The target is a Knr4/Smi1-like domain-containing protein from Streptomycetaceae.

Target sequence: MNNFDQLIGRTATKAAQGTRTPSPIPIEQLQQAERLLGFPLHPLLAALYRHVADGGFGPQPLLPLIGEDPEDQESSAVGSYLGRTAPEAAGSWWSWPHRVLPIMDRGCNIVTCVDCQDTQGTVLLFDPHRTRDSLSRGWLVEADNLAEWLENWLAGRDRHRDHTADKASAMPPWADASSRLHSD

Starting minibinder: MREKKKKLIKELLAEISPELANDEIAERVYTQGGVAFMSKKSFKDFLSKYASGEYGDDYLAVFFRSVGVTAEQIAKNRDKIREKIKKFLAEQ

The predicted pose of the binder on its target:
Amino acid sequence: MNNFDQLIGRTATKAAQGTRTPSPIPIEQLQQAERLLGFPLHPLLAALYRHVADGGFGPQPLLPLIGEDPEDQESSAVGSYLGRTAPEAAGSWWSWPHRVLPIMDRGCNIVTCVDCQDTQGTVLLFDPHRTRDSLSRGWLVEADNLAEWLENWLAGRDRHRDHTADKASAMPPWADASSRLHSD
Amino acid sequence: MREKKKKLIKELLAEISPELANDEIAERVYTQGGVAFMSKKSFKDFLSKYASGEYGDDYLAVFFRSVGVTAEQIAKNRDKIREKIKKFLAEQ
Repeated sequence: MNNFDQLIGRTATKAAQGTRTPSPIPIEQLQQAERLLGFPLHPLLAALYRHVADGGFGPQPLLPLIGEDPEDQESSAVGSYLGRTAPEAAGSWWSWPHRVLPIMDRGCNIVTCVDCQDTQGTVLLFDPHRTRDSLSRGWLVEADNLAEWLENWLAGRDRHRDHTADKASAMPPWADASSRLHSD
Repeated sequence: MREKKKKLIKELLAEISPELANDEIAERVYTQGGVAFMSKKSFKDFLSKYASGEYGDDYLAVFFRSVGVTAEQIAKNRDKIREKIKKFLAEQ
């Protein structure tokens, strides 16, 4: 039994109250996304796309899973991840942690991500304006797991704030950032 | 949008340090400065907040880190940089 069923149902109910909420994706589209990424989505995240909507809900609208605009691939979760992990993006200072999927564009080059590598689905925020001294300093914990992140949204709690660098300073650093940035 | 972003980067480089205003440097800023990773909406929102003064020069300097441009160099040319950004935004 999926212990997320009630959470998914409540999320779907709130998402349906929004305007222009997209339809959920078929299983084939999830399978295609996971082939493009080379890893499976966190199970709860997969269920959100499959049973709630192809993005369009949340504190800011979640990105659609796969983009349909070839001139703006960064507007989808898969496109954003592939762009950030592409070999031509790599340099002496740039890397992206494996299996950390961008799911929400907060503006100003700030993104919310889900760590699909761990079973908790840690919700991370990347703020490039905090990377002056090191890349790892840009990585913050937005929520300890994806279920908690959704509960905060459903309850109307403002723990997840605006995308300005000043507002991000209240989030704790991601302790694993350095090891995850070098584990490729 | 890729070509529009690179064209703006090159124009901003011309205001900051004209010797950097070439296609090779603009490409490095585009990729290694993080501009490549921004959606159309996120890029326009960032530029709008910089042009209004909500974001300081150190925010814009992040894009140019790979080519050695500093917030001080941006500050010296702030008005011209903001003027070009406003023109870019008006054309969208």

Every structure here is computed, and every effect comes from comparing predicted interfaces rather than from measurement.

The predicted affinity with Met1Leu is about equal to that of the starting design, our baseline. Met1, at the binder's N-terminus, only grazes the target's Glu71, and leucine makes no lasting contact. Trading one hydrophobic side chain for another seems to matter little this far out, and the baseline stays.

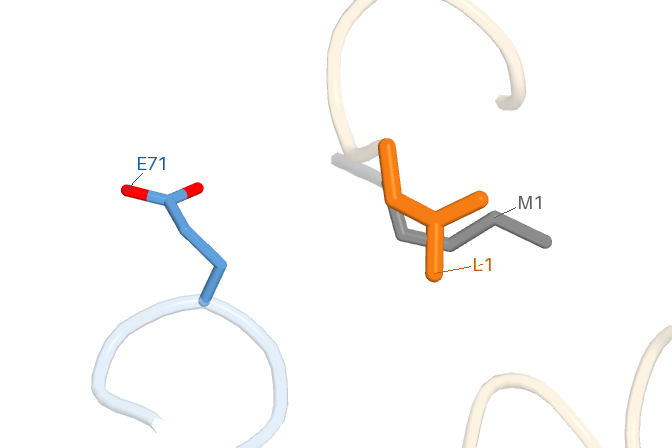
Met1Leu near the target's Glu71, with the old side chain in gray, the new one in orange and target residues in blue. In every panel, a dashed line is a polar contact in that particular model; a bond that most other predictions lack is treated as absent in the text.

As for Ala36Glu, the binder ends up with weaker predicted binding. Both alanine and glutamate at this loop position just brush the target's Glu74, so the contacts don't explain the drop. Repulsion between neighboring carboxylates is a plausible cause, and Ala36 stays.

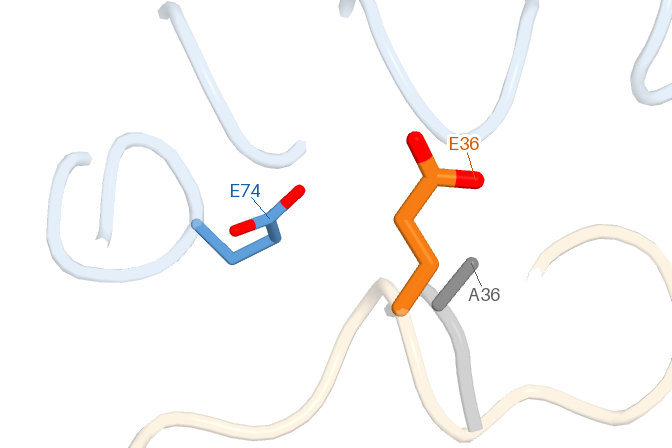
Ala36Glu beside the target's Glu74.

Phe37Tyr+Ser42Leu+Val62His is predicted to destabilize the complex severely. In the baseline, the binder's loop residue Phe37 rests against the target's Gly83, Arg84, Ala89 and Trp94, with a backbone hydrogen bond to Arg84. The binder's Ser42, in helix 3, hydrogen-bonds to the target's Asp105, and its Val62, in helix 4, sits against the target's His129.

The variant has no reliable placement on the target, so its new contacts can't be read. Leucine has no hydroxyl to offer Asp105, which may contribute, but any of the swaps could be responsible. None is kept.

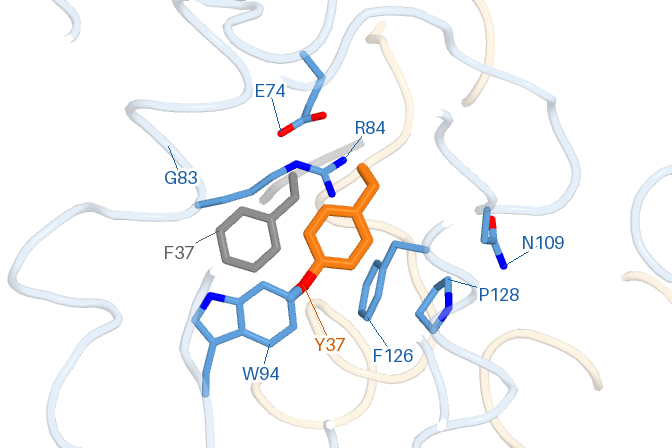
Phe37Tyr with target residues including Gly83, Arg84, Trp94 and Asn109.

For Ala36Gly+Phe37Gln+Asp45Tyr, the predicted effect on binding is unfavorable, and again the model can't settle on a docked arrangement. The binder's Ala36 had only slight contact with the target's Glu74, as did its helix 3 residue Asp45 with the target's Gly107 and Cys108. Glycine might loosen the loop, glutamine gives up the ring at 37, and tyrosine might crowd position 45. These effects can't be separated, and the baseline holds.

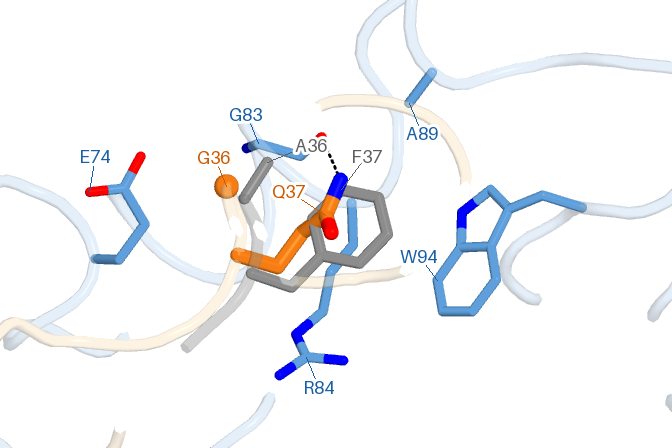
Phe37Gln and Ala36Gly near the target's Glu74, Gly83, Arg84, Ala89 and Trp94.

Asp58Trp renders the binder neither more nor less potent in the prediction. Asp58, in helix 4, has no persistent partner, whereas tryptophan lies against the target's His129 and Arg132. An indole suits such neighbors, but extra contact doesn't automatically improve a design, and the swap is dropped.

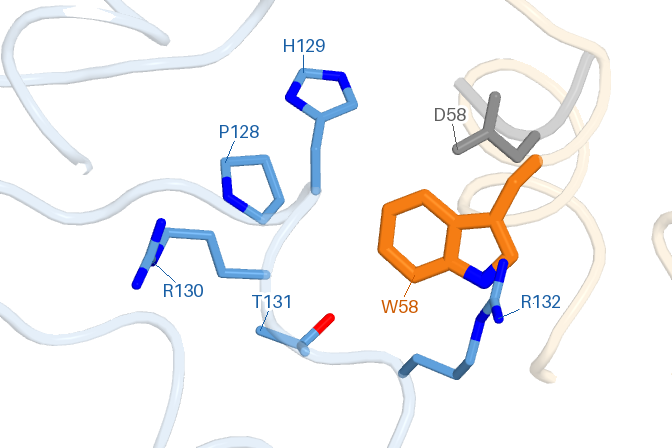
Asp58Trp alongside the target's loop from Pro128 to Arg132.

The Tyr59His variant is predicted to bind the target better. This helix 4 position leans on the target's His129 both before and after, and the visible gains are elsewhere. The binder's Met1 picks up a backbone hydrogen bond to the target's Glu71, its Phe37 reaches the target's Asn109, and its Ser42 forms a backbone-to-backbone hydrogen bond with the target's Cys108. My inference is that the smaller ring lets the whole binder seat more snugly. This becomes the baseline.

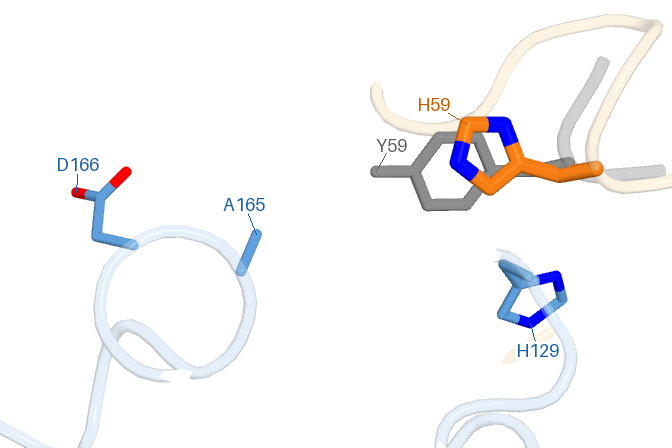
Tyr59His with the target's His129, Ala165 and Asp166.

The predicted affinity conferred by Ala36Val+Met38Pro+Lys40Arg trails the baseline's by a wide margin. Before the swaps, the binder's Ala36 skims the target's Glu74 and its Met38 lies against the target's Asn109. Lys40, in helix 3, occupies an acidic target loop, with a salt bridge to Asp69, packing against Glu71 and Asp72, and a backbone hydrogen bond to Asp72.

No trustworthy pose emerges for the variant. Arginine keeps the charge but changes its shape, while valine and proline restrict the loop's backbone. The cause is unresolved, and all are discarded.

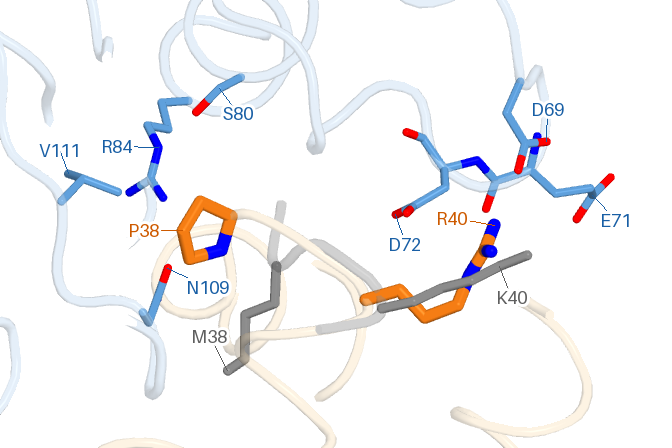
Met38Pro and Lys40Arg, laid onto the earlier design's pose, with target residues including Asp69, Glu71, Asp72 and Asn109.

With Phe63Tyr, the binder ends up binding much better in the model. Phe63, in helix 4, makes no steady contact, but tyrosine both packs against the target's His129 and hydrogen-bonds to it. The only chemical difference is a hydroxyl, which probably bridges the gap to the imidazole and holds the rings together. Tyr63 joins His59 in the baseline.

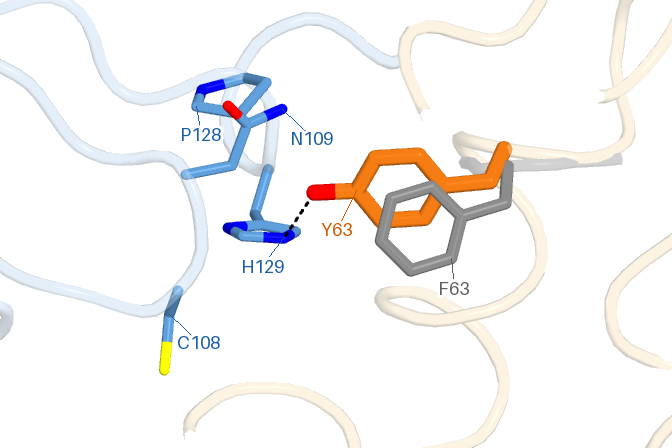
Phe63Tyr with the target's Cys108, Asn109, Pro128 and His129.

The predicted outcome of Gly34Pro+Lys40Leu+Ser42Thr is a much less stable complex. The binder's loop position 34 goes from grazing the target's Asn109 to resting on its Trp93. Leucine at 40 loses all of lysine's hold on the acidic loop. Threonine at 42 still touches the target's Cys108 and Asn109, but hydrogen-bonds to Glu74 instead of to Asp105 and their backbone.

The binder's Ser39 also lets go of the target's Ser75 and Asp105, and its Met1 loses the bond to Glu71. The polar network seems to slip as a whole, with no single swap identifiable as the cause. The baseline stays.

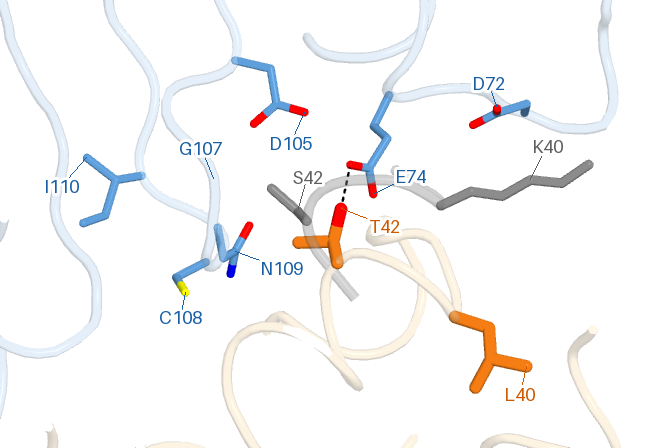
Ser42Thr and Lys40Leu among target residues including Asp72, Glu74, Asp105, Cys108 and Asn109.

For Lys40Leu+Lys49Ile+Asp58Gln, the predicted effect on binding is strongly unfavorable. The binder's Leu40 keeps only the backbone bond to the target's Asp72. Position 49, in helix 3, touches the target's Cys108 either way. The binder's Asp58 has a salt bridge to the target's Arg132 in this baseline, and glutamine reduces that to packing.

Elsewhere, the binder's Ser42 loses its Asp105 bond and Cys108 packing, and Met1 again loses its Glu71 bond. Lys40Leu is shared with the previous variant, so the missing positive charge is a reasonable suspect, though not an isolated one. Nothing carries forward.

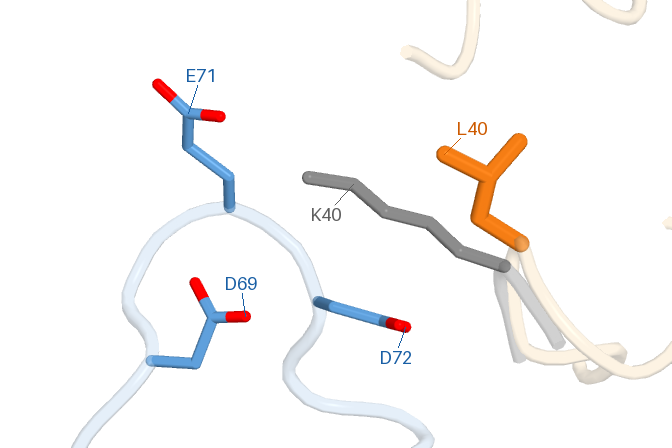
Lys40Leu facing the target's Asp69, Glu71 and Asp72.

Tyr63Leu renders the binder far less potent, according to the prediction. Leucine gives up both the hydrogen bond and the packing with the target's His129, and only brushes its Asn109. The binder's Phe37 gains contact with the target's Ala89, but Ser42 stops packing against the target's Gly107 and Cys108, and Asp45 leaves Gly107. Tyrosine apparently helps seat helix 3 as well, so it stays.

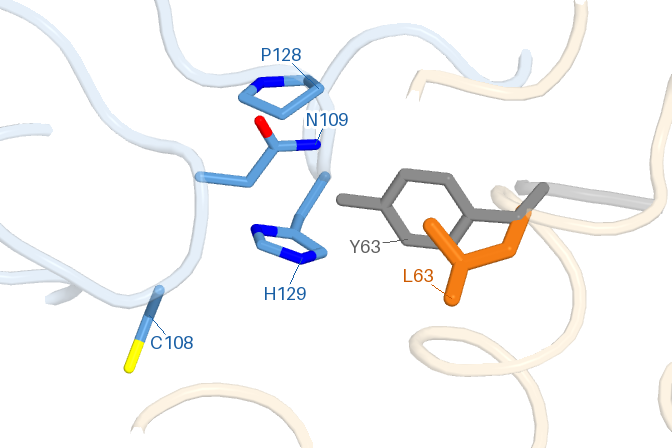
Tyr63Leu near the target's Cys108, Asn109, Pro128 and His129.

The Phe37Asn+Asp45Ser+Lys49Glu variant binds the target better in the prediction. The binder's Asn37 gives up phenylalanine's contacts with the target's Gly83 and Trp94, but still lies against Arg84 and makes a backbone hydrogen bond to it. Ser45 trades aspartate's packing on the target's Gly107 and Cys108 for a hydrogen bond to the Cys108 backbone, while Glu49 touches Cys108 as lysine did.

The binder's Ser42 also gains packing against the target's Asn109, and its Ser39 loses contact with the target's Ser75. A small hydroxyl at 45 plausibly suits the exposed backbone, but this variant alone can't assign credit. All three swaps enter the baseline.

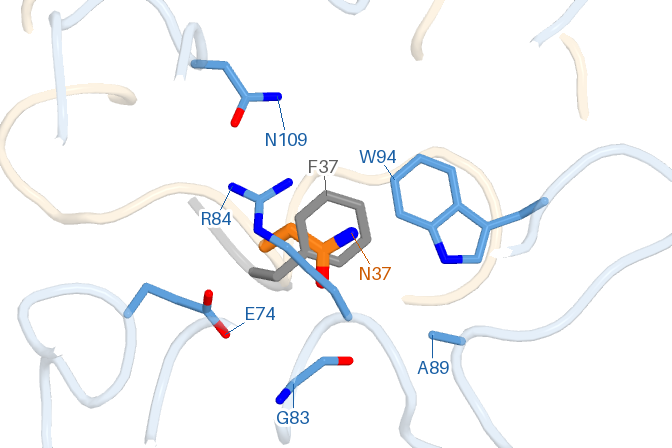
Phe37Asn with target residues including Gly83, Arg84, Ala89 and Trp94.

The predicted affinity conferred by Arg65Lys roughly matches the baseline's. In helix 4, Arg65 lies on the target's Trp93 and hydrogen-bonds to Thr131, including its backbone. Lysine keeps the Trp93 contact and bonds to the backbone of the target's Arg132 instead, while the binder's Val62 also reaches Trp93. Either long, basic side chain seems able to cover the indole and find an acceptor. Arg65 is retained.

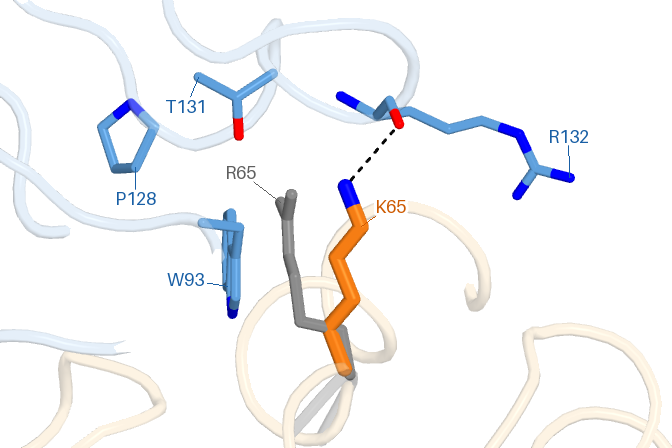
Arg65Lys with the target's Trp93, Pro128, Thr131 and Arg132.

As for Tyr63Leu on the current baseline, predicted binding ends up far worse. Here the binder's Tyr63 packs against the target's His129 and hydrogen-bonds to both His129 and Asn109. With leucine, the binder can't be placed with confidence. The changes at 37, 45 and 49 evidently don't make up for losing the ring and hydroxyl, and tyrosine remains.

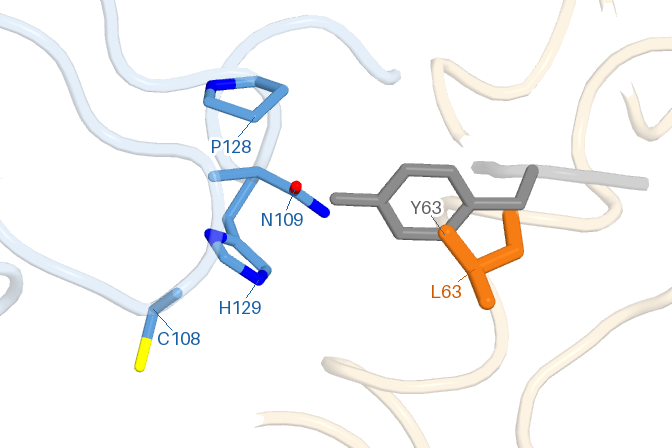
Tyr63Leu beside the target's Asn109 and His129, with Cys108 and Pro128 also drawn.

The reversal Asn37Phe leaves the complex's predicted stability about unchanged. Phenylalanine again covers the target's Gly83, Arg84 and Trp94, but lacks asparagine's backbone bond to Arg84. The binder's Ser39 regains the target's Ser75, while its Ser42 loses the bond to the Cys108 backbone. These changes seem to cancel, which suggests the earlier gain came from Asp45Ser, Lys49Glu or both. Asn37 stays.

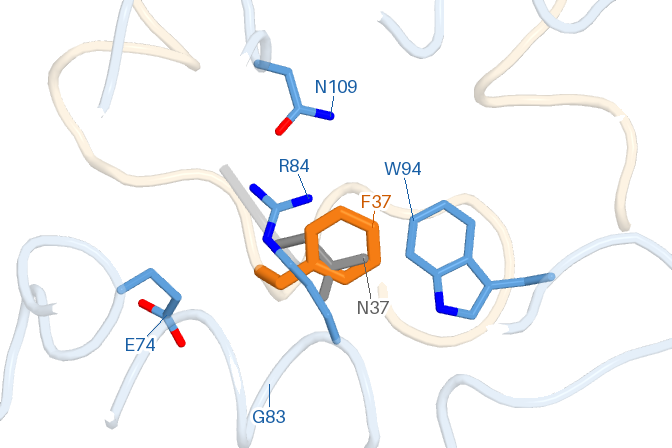
Asn37Phe with the target's Glu74, Gly83, Arg84, Trp94 and Asn109.

The best design overall carries Phe37Asn+Asp45Ser+Lys49Glu+Tyr59His+Phe63Tyr. It has a confidently modelled interface and is predicted to bind far better than the start.

Final sequence: MREKKKKLIKELLAEISPELANDEIAERVYTQGGVANMSKKSFKSFLSEYASGEYGDDHLAVYFRSVGVTAEQIAKNRDKIREKIKKFLAEQ

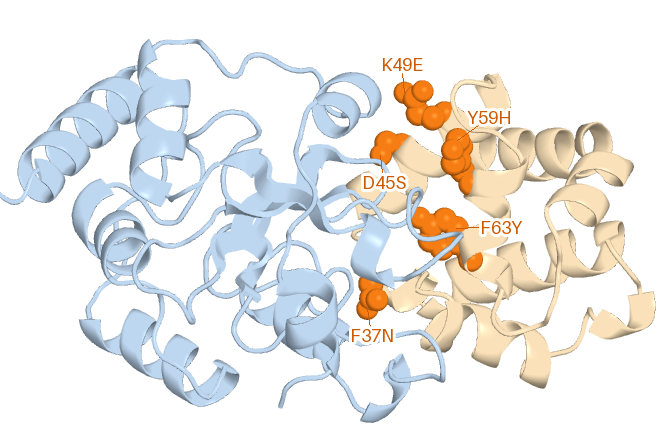
The final complex, with the target in pale blue, the binder in pale orange and side chains that differ from the start as orange spheres.

Above all, the predictions favor tyrosine at binder position 63, packing against the target's His129 and hydrogen-bonding to His129 and Asn109. Phenylalanine and leucine both fare far worse there. Next to it, histidine is preferred over tyrosine at 59, and the binder's Phe46 and Tyr55 also cover the target's Cys108 and His129.

Along helix 3, the favored designs have small hydroxyl side chains, Ser42 and Ser45, facing the target's stretch from Asp105 to Asn109, with Ser39 just ahead and Glu49 beyond. They also keep Lys40 against the acidic loop around the target's Asp69. Support for these choices comes from contacts and combined swaps, so it is less certain. The model is more relaxed elsewhere, accepting arginine or lysine at 65, asparagine or phenylalanine at 37, and methionine or leucine at 1.

The predictions argue against glutamate at 36, beside the target's Glu74, and show no benefit from tryptophan at 58. More tentatively, they suggest avoiding the loss of charge at 40, larger side chains at 42, and proline or glycine swaps in the loop leading into helix 3.